User: The target is the plasmid stabilization system protein ParE, from Verrucomicrobiota.

Target sequence: MKVLVTSDALGDLQQSYAFYERQEKGLGTYFRQCITKDLTDLQMTAGIHSAICGYLHVNSVKFNSIIYYRVEKHIAVVKAIVDGRIAPEKRDRILKRRI

Starting nanobody sequence: QVQLVETGGGLVQPGGSLRLSCTASGYTFSDYWMNWVRQAPGKGLEWLSGIGPDGMIEYYVDSVKGRFTISRDNAKNTLYLQMNSLQPDDTAVYFCARAKYFAFSVDELDYWGQGTQVTVSS

In silico complex, binder last:
């Protein structure tokens, strides 16, 4: 399935990259490498994942990030990539604003 | 050695369209993420769009979404940017650039073309 990453999801990646790179030089780069693999895998698995707040979601293999997407006209539209440890109320607020 | 060559720039009136091409050589094109970046006169580099190795993942900055379409033909080692509804603010030198992984800023781009000029004016 084709994957489209929204500008909001790009912003999430930029923030996560900066966060990890501040913790350790090269960790942000490793995060980018792992998310690259997660997005590539989504091409093959899109549509089979569980739903929450009207979004399908999948965990990153190597990081605590959760990829939230919707299937729109046979395209997996990734709308958020956020840390899975955030409070459910904060997650729900983010997701509702990105519909 | 890696080479990226942009073509298709030129002068166009506002509302017009252009299609940019970027021909790649010196590496396995289908193994890499490809990107378009522009630099307006007197401005910094602005990353615009990227596409995955097999063409199945794409993304855009908001300013060009809906007007610009990235694509690639791996059989021809060529990256494309279709630009519609061009406005004077789109006037810039346009570069294609390569990344090993998903890129969302110019810092992740390892090889660059020389650029092609796009001018949008009446």
């Amino acid at each position: 399935m084709k994957v489209l990453v929204t500008s909001d999801a790009l912003g999430d990646l930029q923030q996560s990259y900066a966060f990890y790179e501040r913790q350790e030089k090269g960790l942000g780069t490793y995060f980018r490498q792992c998310i690259t693999k997660d997005l590539t895998d989504l091409q093959m698995t899109a549509g089979i994942h569980s739903a929450i707040c009207g979004y399908l979601h999948v965990n990153s293999v190597k990081f605590n990030s959760i990829i939230y997407y919707r299937v729109e006209k046979h395209i997996a539209v990734v709308k958020a990539i956020v840390d899975g440890r955030i409070a459910p109320e904060k997650r729900d607020r983010i997701l509702k604003r990105r519909i | 050695q890696v080479q990226l060559v942009e073509t298709g720039g030129g002068l166009v009136q506002p509302g017009g369209s252009l299609r940019l091409s970027c021909t790649a050589s010196g590496y396995t094109f289908s193994d890499y993420w490809m990107n378009w970046v522009r630099q307006a006169p007197g401005k910094g580099l602005e990353w615009l769009s990227g596409i995955g190795p097999d063409g199945m993942i794409e993304y855009y900055v908001d300013s060009v979404k809906g007007r610009f379409t990235i694509s690639r033909d791996n059989a021809k080692n060529t990256l494309y940017l279709q630009m519609n509804s061009l406005q004077p603010d789109d006037t810039a030198v346009y570069f294609c650039a390569r990344a090993k992984y998903f890129a969302f800023s110019v810092d992740e781009l390892d090889y660059w073309g020389q650029g092609t000029q796009v001018t949008v004016s009446s």

Reply: Every structure and binding outcome here is predicted by computation rather than measured.

User: The first candidate is F102G, with residues numbered sequentially along each chain. What happens?

Reply: Phe102, in the binder's CDR3, packs against the target's Val5, Leu10, Leu13, Thr36 and Leu39, with backbone hydrogen bonds to Arg32 and Thr36. The candidate is predicted to bind about as well, and the start remains the running best. Glycine only grazes Arg32 and Thr36, while neighboring contacts shift. The contacts do not explain why losing so much packing costs so little.

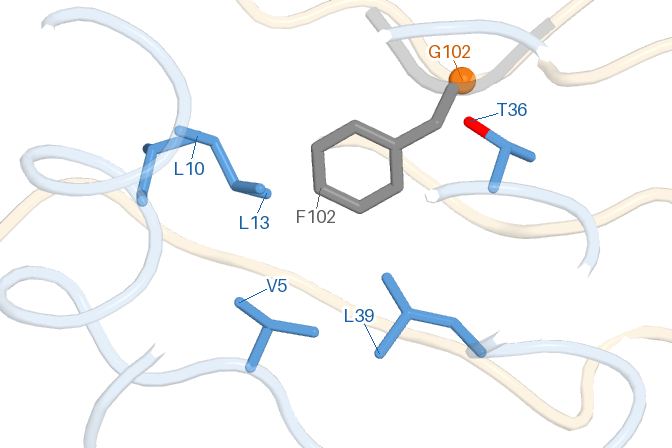
F102G beside target Val5, Leu10, Leu13, Thr36 and Leu39, with the old side chain gray, the new one orange and target residues blue. The close-ups each come from a single predicted structure, whose polar contacts are dashed; the text counts only contacts that most of the models share.

User: What about M56S, in CDR2?

Reply: Met56 lies against target Lys2 and Gln43, and its backbone bonds to that of Val3. With serine, the nanobody is predicted to bind worse, so methionine stays. Ser56 keeps the Val3 bond and Gln43 contact but misses Lys2, and binder Tyr101 leaves target Thr36. This position may prefer a larger, less polar side chain.

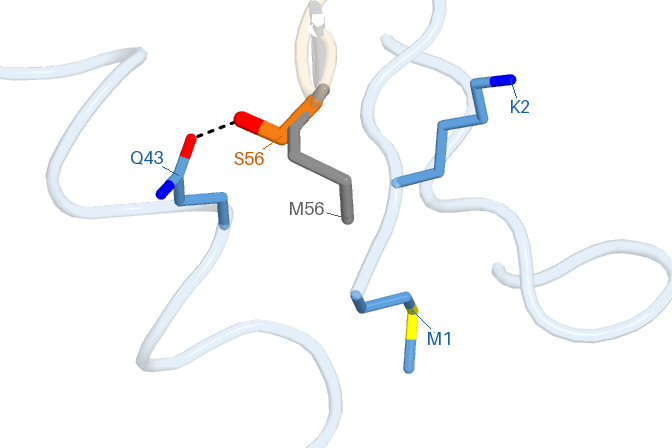
M56S with target Met1, Lys2 and Gln43.

User: And E58K together with F102G?

Reply: Glu58 in CDR2 forms a salt bridge with target Lys2 and pairs with the backbone of Val3 and Val5, while Phe102 covers the patch around Leu10 and Leu39. This pair is predicted to bind worse and is dropped. Lys58 keeps the backbone pairing but loses Lys2, and Gly102 retains only a backbone bond to Arg32. Since F102G alone changes little, E58K is the likely cause, placing one positive charge near another.

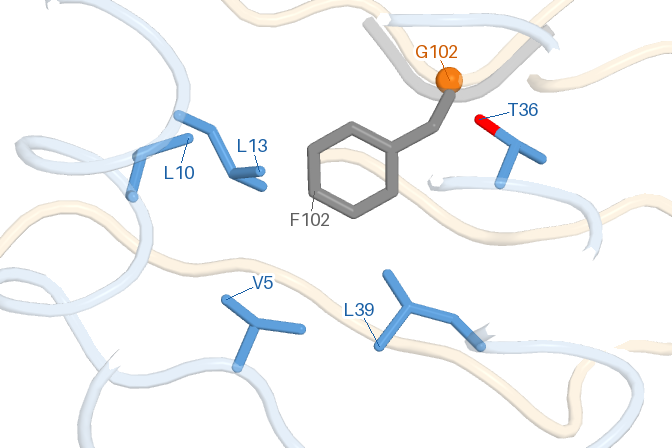
The F102G replacement with target Val5, Leu10, Leu13, Thr36 and Leu39.

User: How does E108L fare?

Reply: Glu108 in CDR3 rests against Arg32 on a target helix. The candidate is predicted to bind far worse, leaving the running best unchanged. No reliable binding arrangement emerges, so there are no new contacts to read. Leucine may be a poor partner for arginine's flat, charged end.

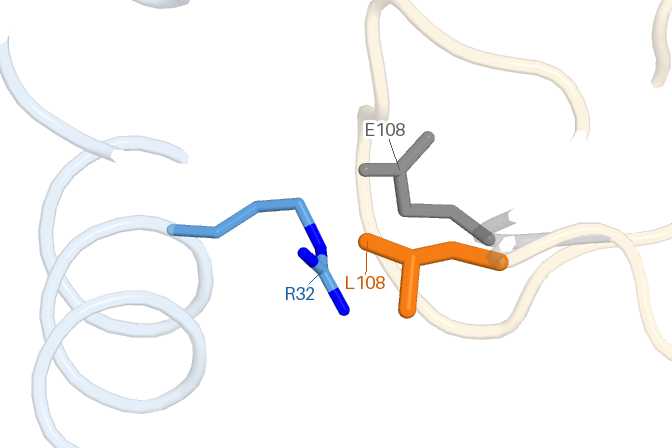
E108L near target Arg32, with the variant laid onto the earlier design's pose.

User: What do D54Y and Y59G do together?

Reply: Both sit in CDR2, where Asp54 hydrogen-bonds to target Gln43 and Tyr59 covers Val5 and Leu10. Predicted binding is far worse, with no trustworthy placement, and neither is kept. Glycine could uncover nonpolar surface and loosen the backbone, but its effect cannot be separated from that of D54Y.

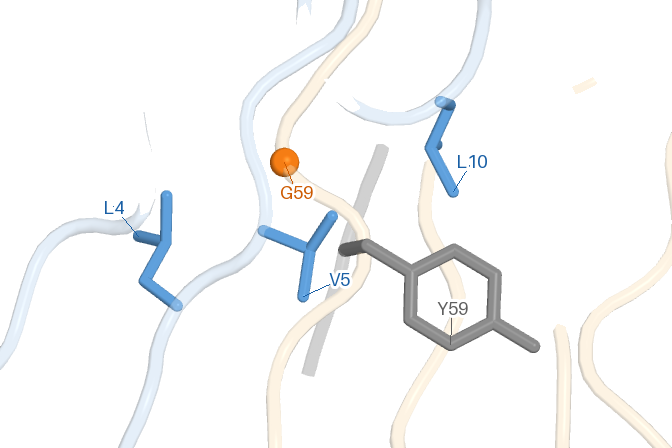
Y59G with target Leu4, Val5 and Leu10.

User: What about I57Q?

Reply: Ile57 in CDR2 sits between Val3 on the target's strand and Leu39 and Gln43 on a helix. The glutamine version is predicted to bind far worse, so isoleucine stays. The complex is too uncertain to describe, but a polar amide plausibly suits this largely nonpolar spot poorly.

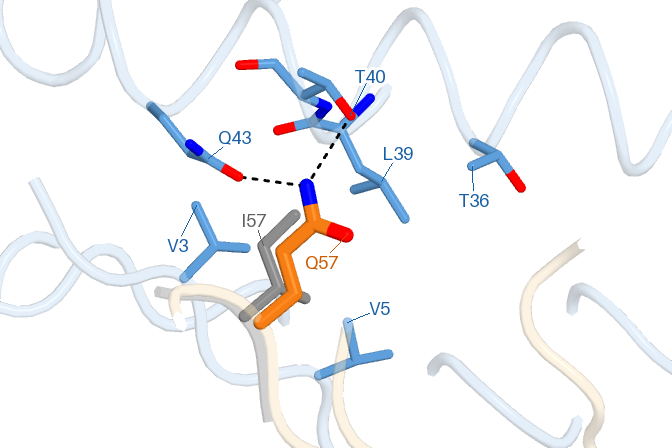
I57Q among target Val3, Val5, Thr36, Leu39, Thr40 and Gln43.

User: Suppose Y59R is combined with F104W.

Reply: Tyr59 touches target Val5 and Leu10. Phe104 in CDR3 meets Leu13, Gln14, Tyr17 and Arg32, with a backbone bond to Gln14. The combination is predicted to bind far worse and is set aside. It has no dependable pose. A charge beside Val5 and Leu10 could be costly, though this candidate alone cannot apportion the loss.

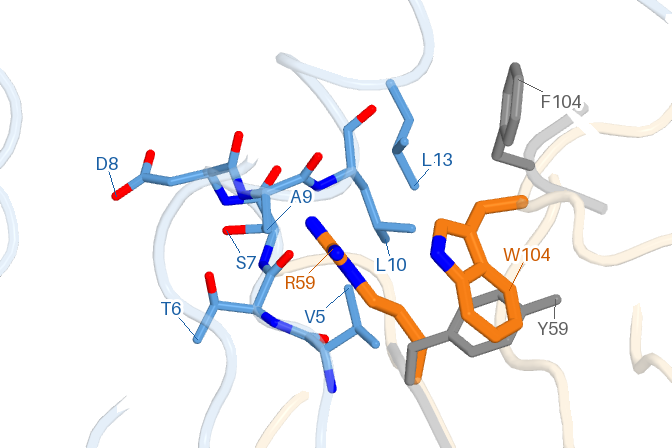
F104W and Y59R laid onto the earlier design's pose, near target Val5, Ser7, Leu10 and Leu13.

User: What does F102M do?

Reply: Phe102 reaches from target Val5 to the helical residues Leu10, Leu13, Thr36 and Leu39. With methionine the design is predicted to bind worse, and the start holds its place. The nanobody docks differently, with Met102 touching Val3 and Leu39 and bonding to the Val3 backbone. Since glycine is tolerated here, loss of the ring alone is an unlikely explanation.

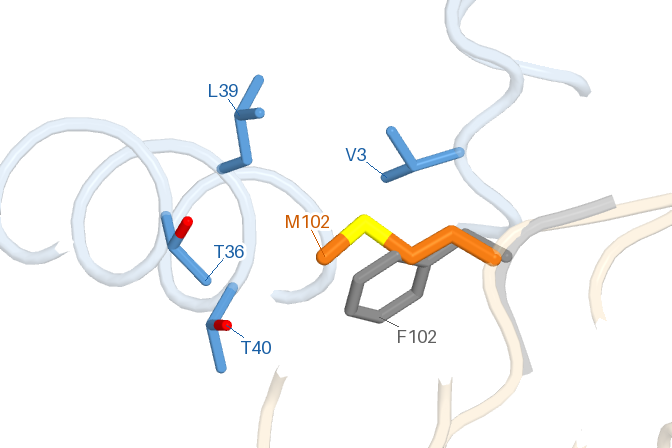
F102M with target Val3, Thr36, Leu39 and Thr40, the old binder laid onto the new pose.

User: And M56L with F102I?

Reply: Met56 contacts target Lys2, Val3 and Gln43, and Phe102 spans the patch from Val5 to Leu39. This candidate is predicted to bind better and becomes the running best, carrying both replacements forward. Leu56 keeps the Val3 backbone bond and Gln43 contact. Ile102 keeps the backbone bonds to Arg32 and Thr36 but packs only against Thr36. Added contacts therefore do not explain the gain. These branched nonpolar side chains may settle into place more easily, but neither can be credited alone.

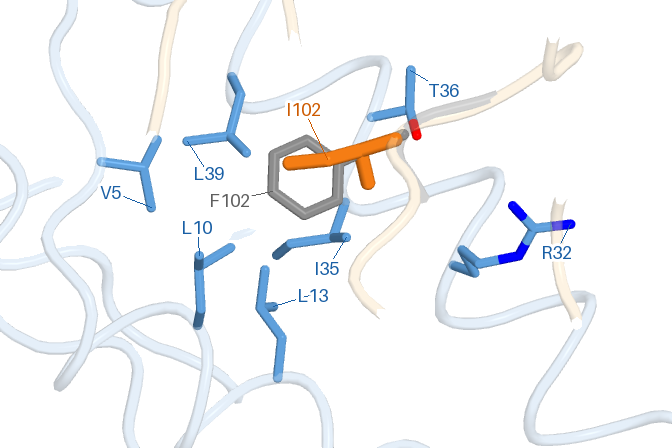
F102I with target Val5, Leu10, Leu13, Arg32, Ile35, Thr36 and Leu39.

User: From there, what about I57S and E58M?

Reply: Ile57 nestles against target Val3, Leu39 and Gln43, and Glu58 pairs its charge with Lys2. The result is predicted to bind far worse, so both are discarded. Ser57 trades that packing for a hydrogen bond to Gln43. Met58 still touches Lys2 and bonds to the strand backbone, but cannot form the salt bridge. Both losses may contribute.

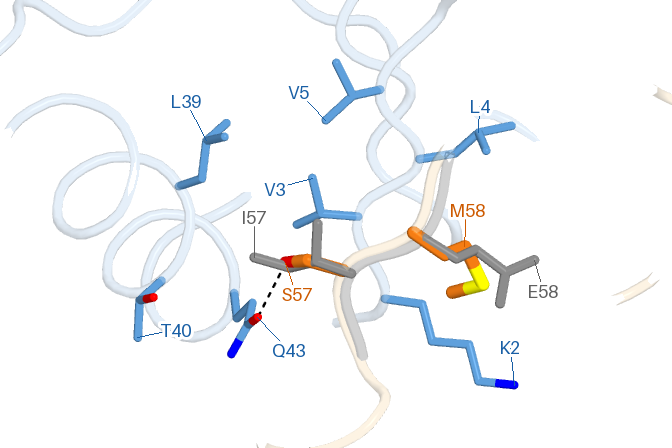
E58M and I57S with target Lys2, Val3, Val5, Leu39 and Gln43.

User: How about W33Q with I57H?

Reply: Trp33 in CDR1 leans on target Thr36, near the Val3, Leu39 and Gln43 site held by binder Ile57. Binding is predicted to be far worse, and the running best stands. The nanobody cannot be placed with confidence. Both replacements exchange nonpolar surface for polar groups, which may weaken packing along the helix.

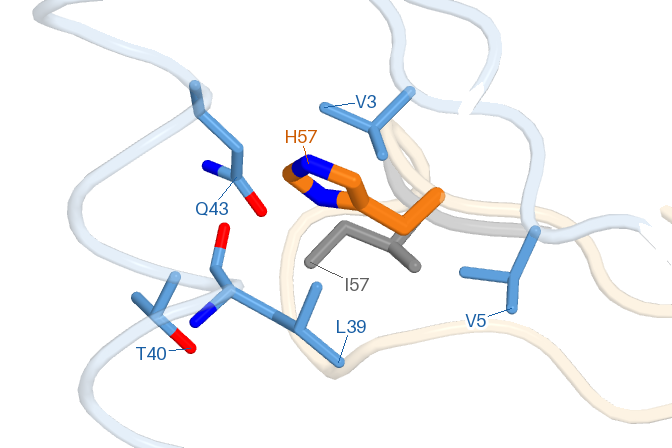
I57H laid onto the earlier design's pose, with target Val3, Val5, Leu39, Thr40 and Gln43.

User: What does F104W do by itself?

Reply: Phe104 lies among target Leu13, Gln14, Tyr17 and Arg32. With tryptophan the nanobody is predicted to bind better, making this the running best. Trp104 keeps those neighbors and reaches Leu10, though the backbone bond to Gln14 goes. Binder Tyr101 and Glu108 gain backbone bonds to target Arg32. The larger ring probably fills the site more fully, which points to Y59R as the trouble in the earlier pairing, although the background differs.

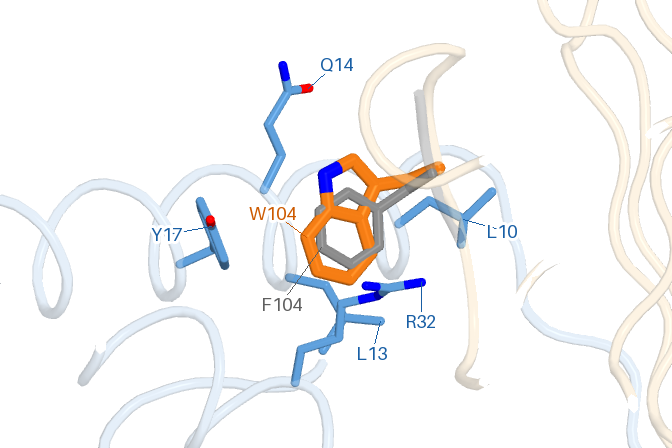
F104W with target Leu10, Leu13, Gln14, Tyr17 and Arg32.

User: And Y101P together with W104L?

Reply: Tyr101 in CDR3 lies along target Arg32, Gln33 and Thr36, with a backbone bond to Arg32, while Trp104 touches Leu10, Leu13, Gln14, Tyr17 and Arg32. This candidate is predicted to bind far worse and is not kept. Pro101 retains the packing but loses the bond. Leu104 stops packing against Leu10 and Gln14, though it gains a backbone bond to Gln14. Proline's constrained backbone and leucine's smaller surface may both matter.

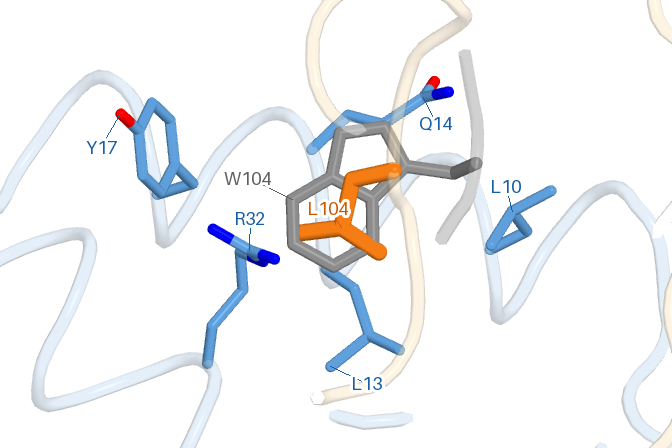
The W104L replacement with target Leu10, Leu13, Gln14, Tyr17 and Arg32.

User: What if W104L comes alone?

Reply: Trp104 again starts out stretching from target Leu10 to Tyr17 and Arg32. The leucine version is predicted to bind worse, so tryptophan stays. Leu104 makes the same contacts as in the previous candidate, and in both, binder Glu108 swaps its backbone bond with target Arg32 for a salt bridge. Leucine probably underfills the site, and the pair's steeper drop suggests that Y101P does harm of its own.

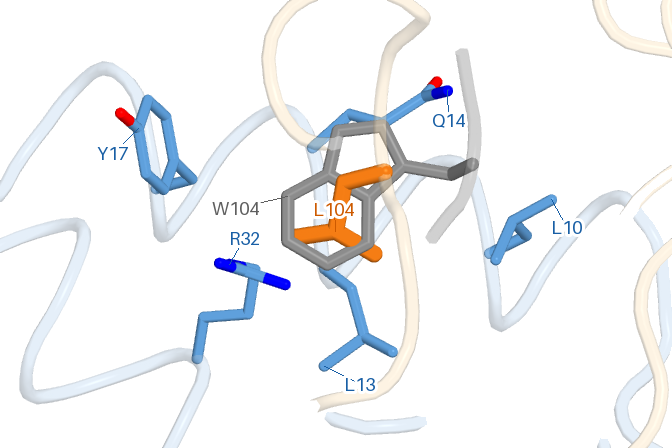
W104L among target Leu10, Leu13, Gln14, Tyr17 and Arg32.

User: What comes of G55E with E58V?

Reply: Gly55 in CDR2 has no lasting contact with the target, whereas Glu58 engages Lys2 and the backbone of Val3 and Val5. The pair is predicted to bind worse and is left behind. Glu55 finds no steady partner either. Val58 keeps the backbone bonds and touches Lys2 and Leu4. The missing salt bridge is a plausible cause, though replacing glycine could also strain the loop.

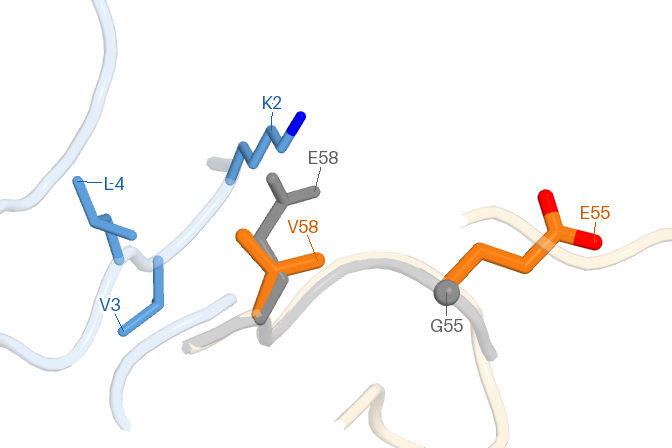
E58V and G55E with target Lys2, Val3 and Leu4.

User: How do Y101F and E108F fare?

Reply: Tyr101 contacts target Arg32, Gln33 and Thr36, and Glu108 meets Arg32 through packing and a backbone bond. Predicted to bind better, this candidate becomes the running best. Phe101 preserves the tyrosine's contacts. Phe108 loses the backbone bond but touches Tyr17 as well as Arg32, while binder Trp104 gains a hydrogen bond to target Gln14 and no longer packs against Leu10. A ring at 108 may suit arginine and tyrosine in a way leucine cannot, but neither replacement is tested alone.

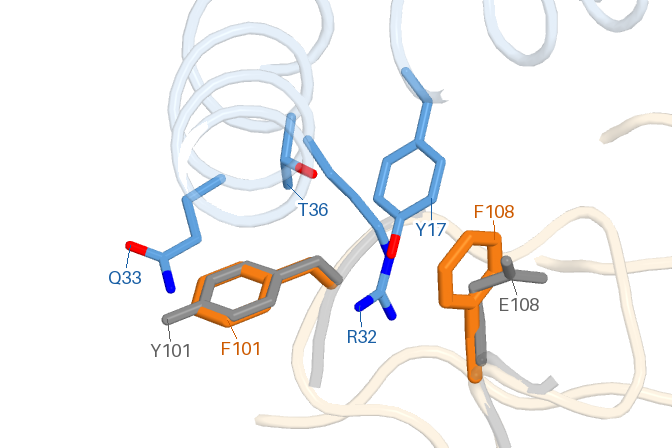
Y101F and E108F with target Tyr17, Arg32, Gln33 and Thr36.

User: What about E58W and W104H?

Reply: Glu58 holds target Lys2, Val3 and Val5, and Trp104 sits against Leu13, Gln14, Tyr17 and Arg32. The design is predicted to bind far worse, so neither goes forward. Trp58 spreads over Lys2, Val3, Leu4 and Ile75 but loses the salt bridge and the Val3 backbone bond. His104 only touches Leu10 and hydrogen-bonds to Gln14. Binder Tyr60 leaves target Leu4, and binder Phe101 and Ile102 stop packing against Thr36, suggesting a poorer fit on both strand and helices.

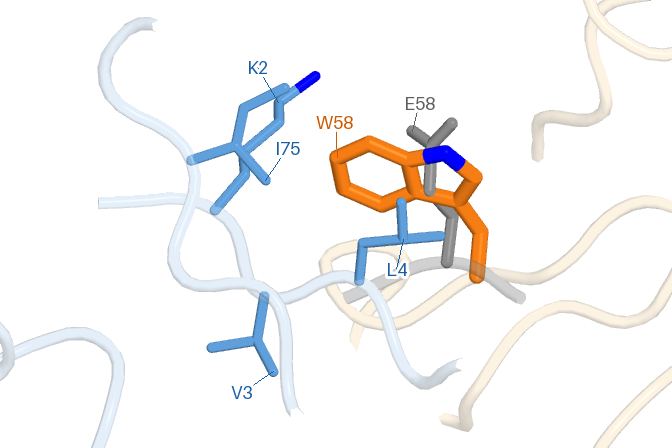
E58W with target Lys2, Val3, Leu4 and Ile75.

User: And D54H?

Reply: Asp54 hydrogen-bonds to target Gln43. Predicted binding is essentially unchanged, and the running best keeps aspartate. His54 makes no persistent contact, so that hydrogen bond appears to contribute little.

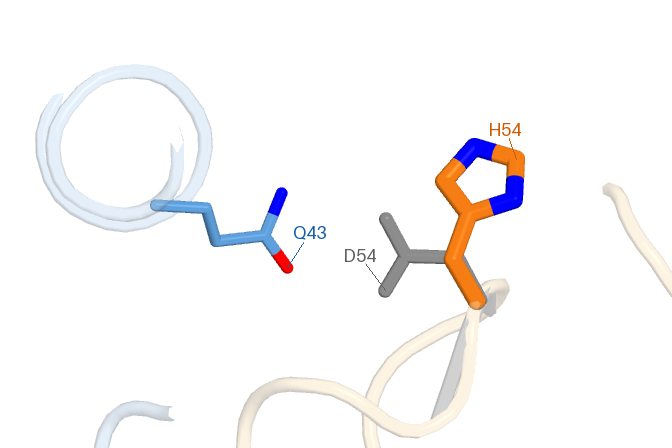
D54H with target Gln43.

User: Which design is best overall?

Reply: It carries M56L, Y101F, F102I, F104W and E108F, and is predicted to bind far better than the start, with a confidently modelled interface.

Final sequence: QVQLVETGGGLVQPGGSLRLSCTASGYTFSDYWMNWVRQAPGKGLEWLSGIGPDGLIEYYVDSVKGRFTISRDNAKNTLYLQMNSLQPDDTAVYFCARAKFIAWSVDFLDYWGQGTQVTVSS

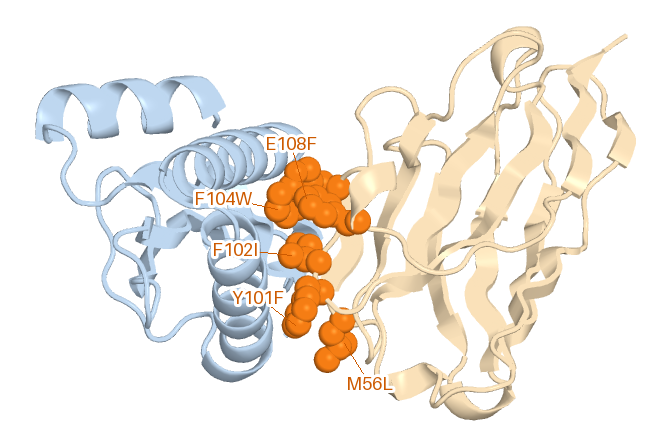
The whole final complex, with the target pale blue, the binder pale orange and side chains that differ from the start as orange spheres.

User: What does this target want from a binder?

Reply: The predictions favor a CDR2 that pairs its backbone with the target strand at Val3 and Val5. Its side chains work best with nonpolar Ile57 against Val3 and Leu39, acidic Glu58 beside Lys2, and probably aromatic Tyr59 over Val5 and Leu10. Binder position 56 seems to prefer nonpolar bulk, while 54 tolerates histidine.

In CDR3, they favor a large aromatic at 104, with tryptophan best among those tried against target Leu13, Gln14, Tyr17 and Arg32. Binder Phe101 and Phe108 are favored as a pair around Arg32, and Ile102 is favored together with Leu56, although even glycine is tolerated at 102.

The predictions argue against polar residues at 57, giving up the negative charge at 58, serine at 56, proline at 101, methionine at 102, and leucine at 104 or 108. Replacing Tyr59 also looks risky, though the evidence there, as at 58, comes only from paired replacements.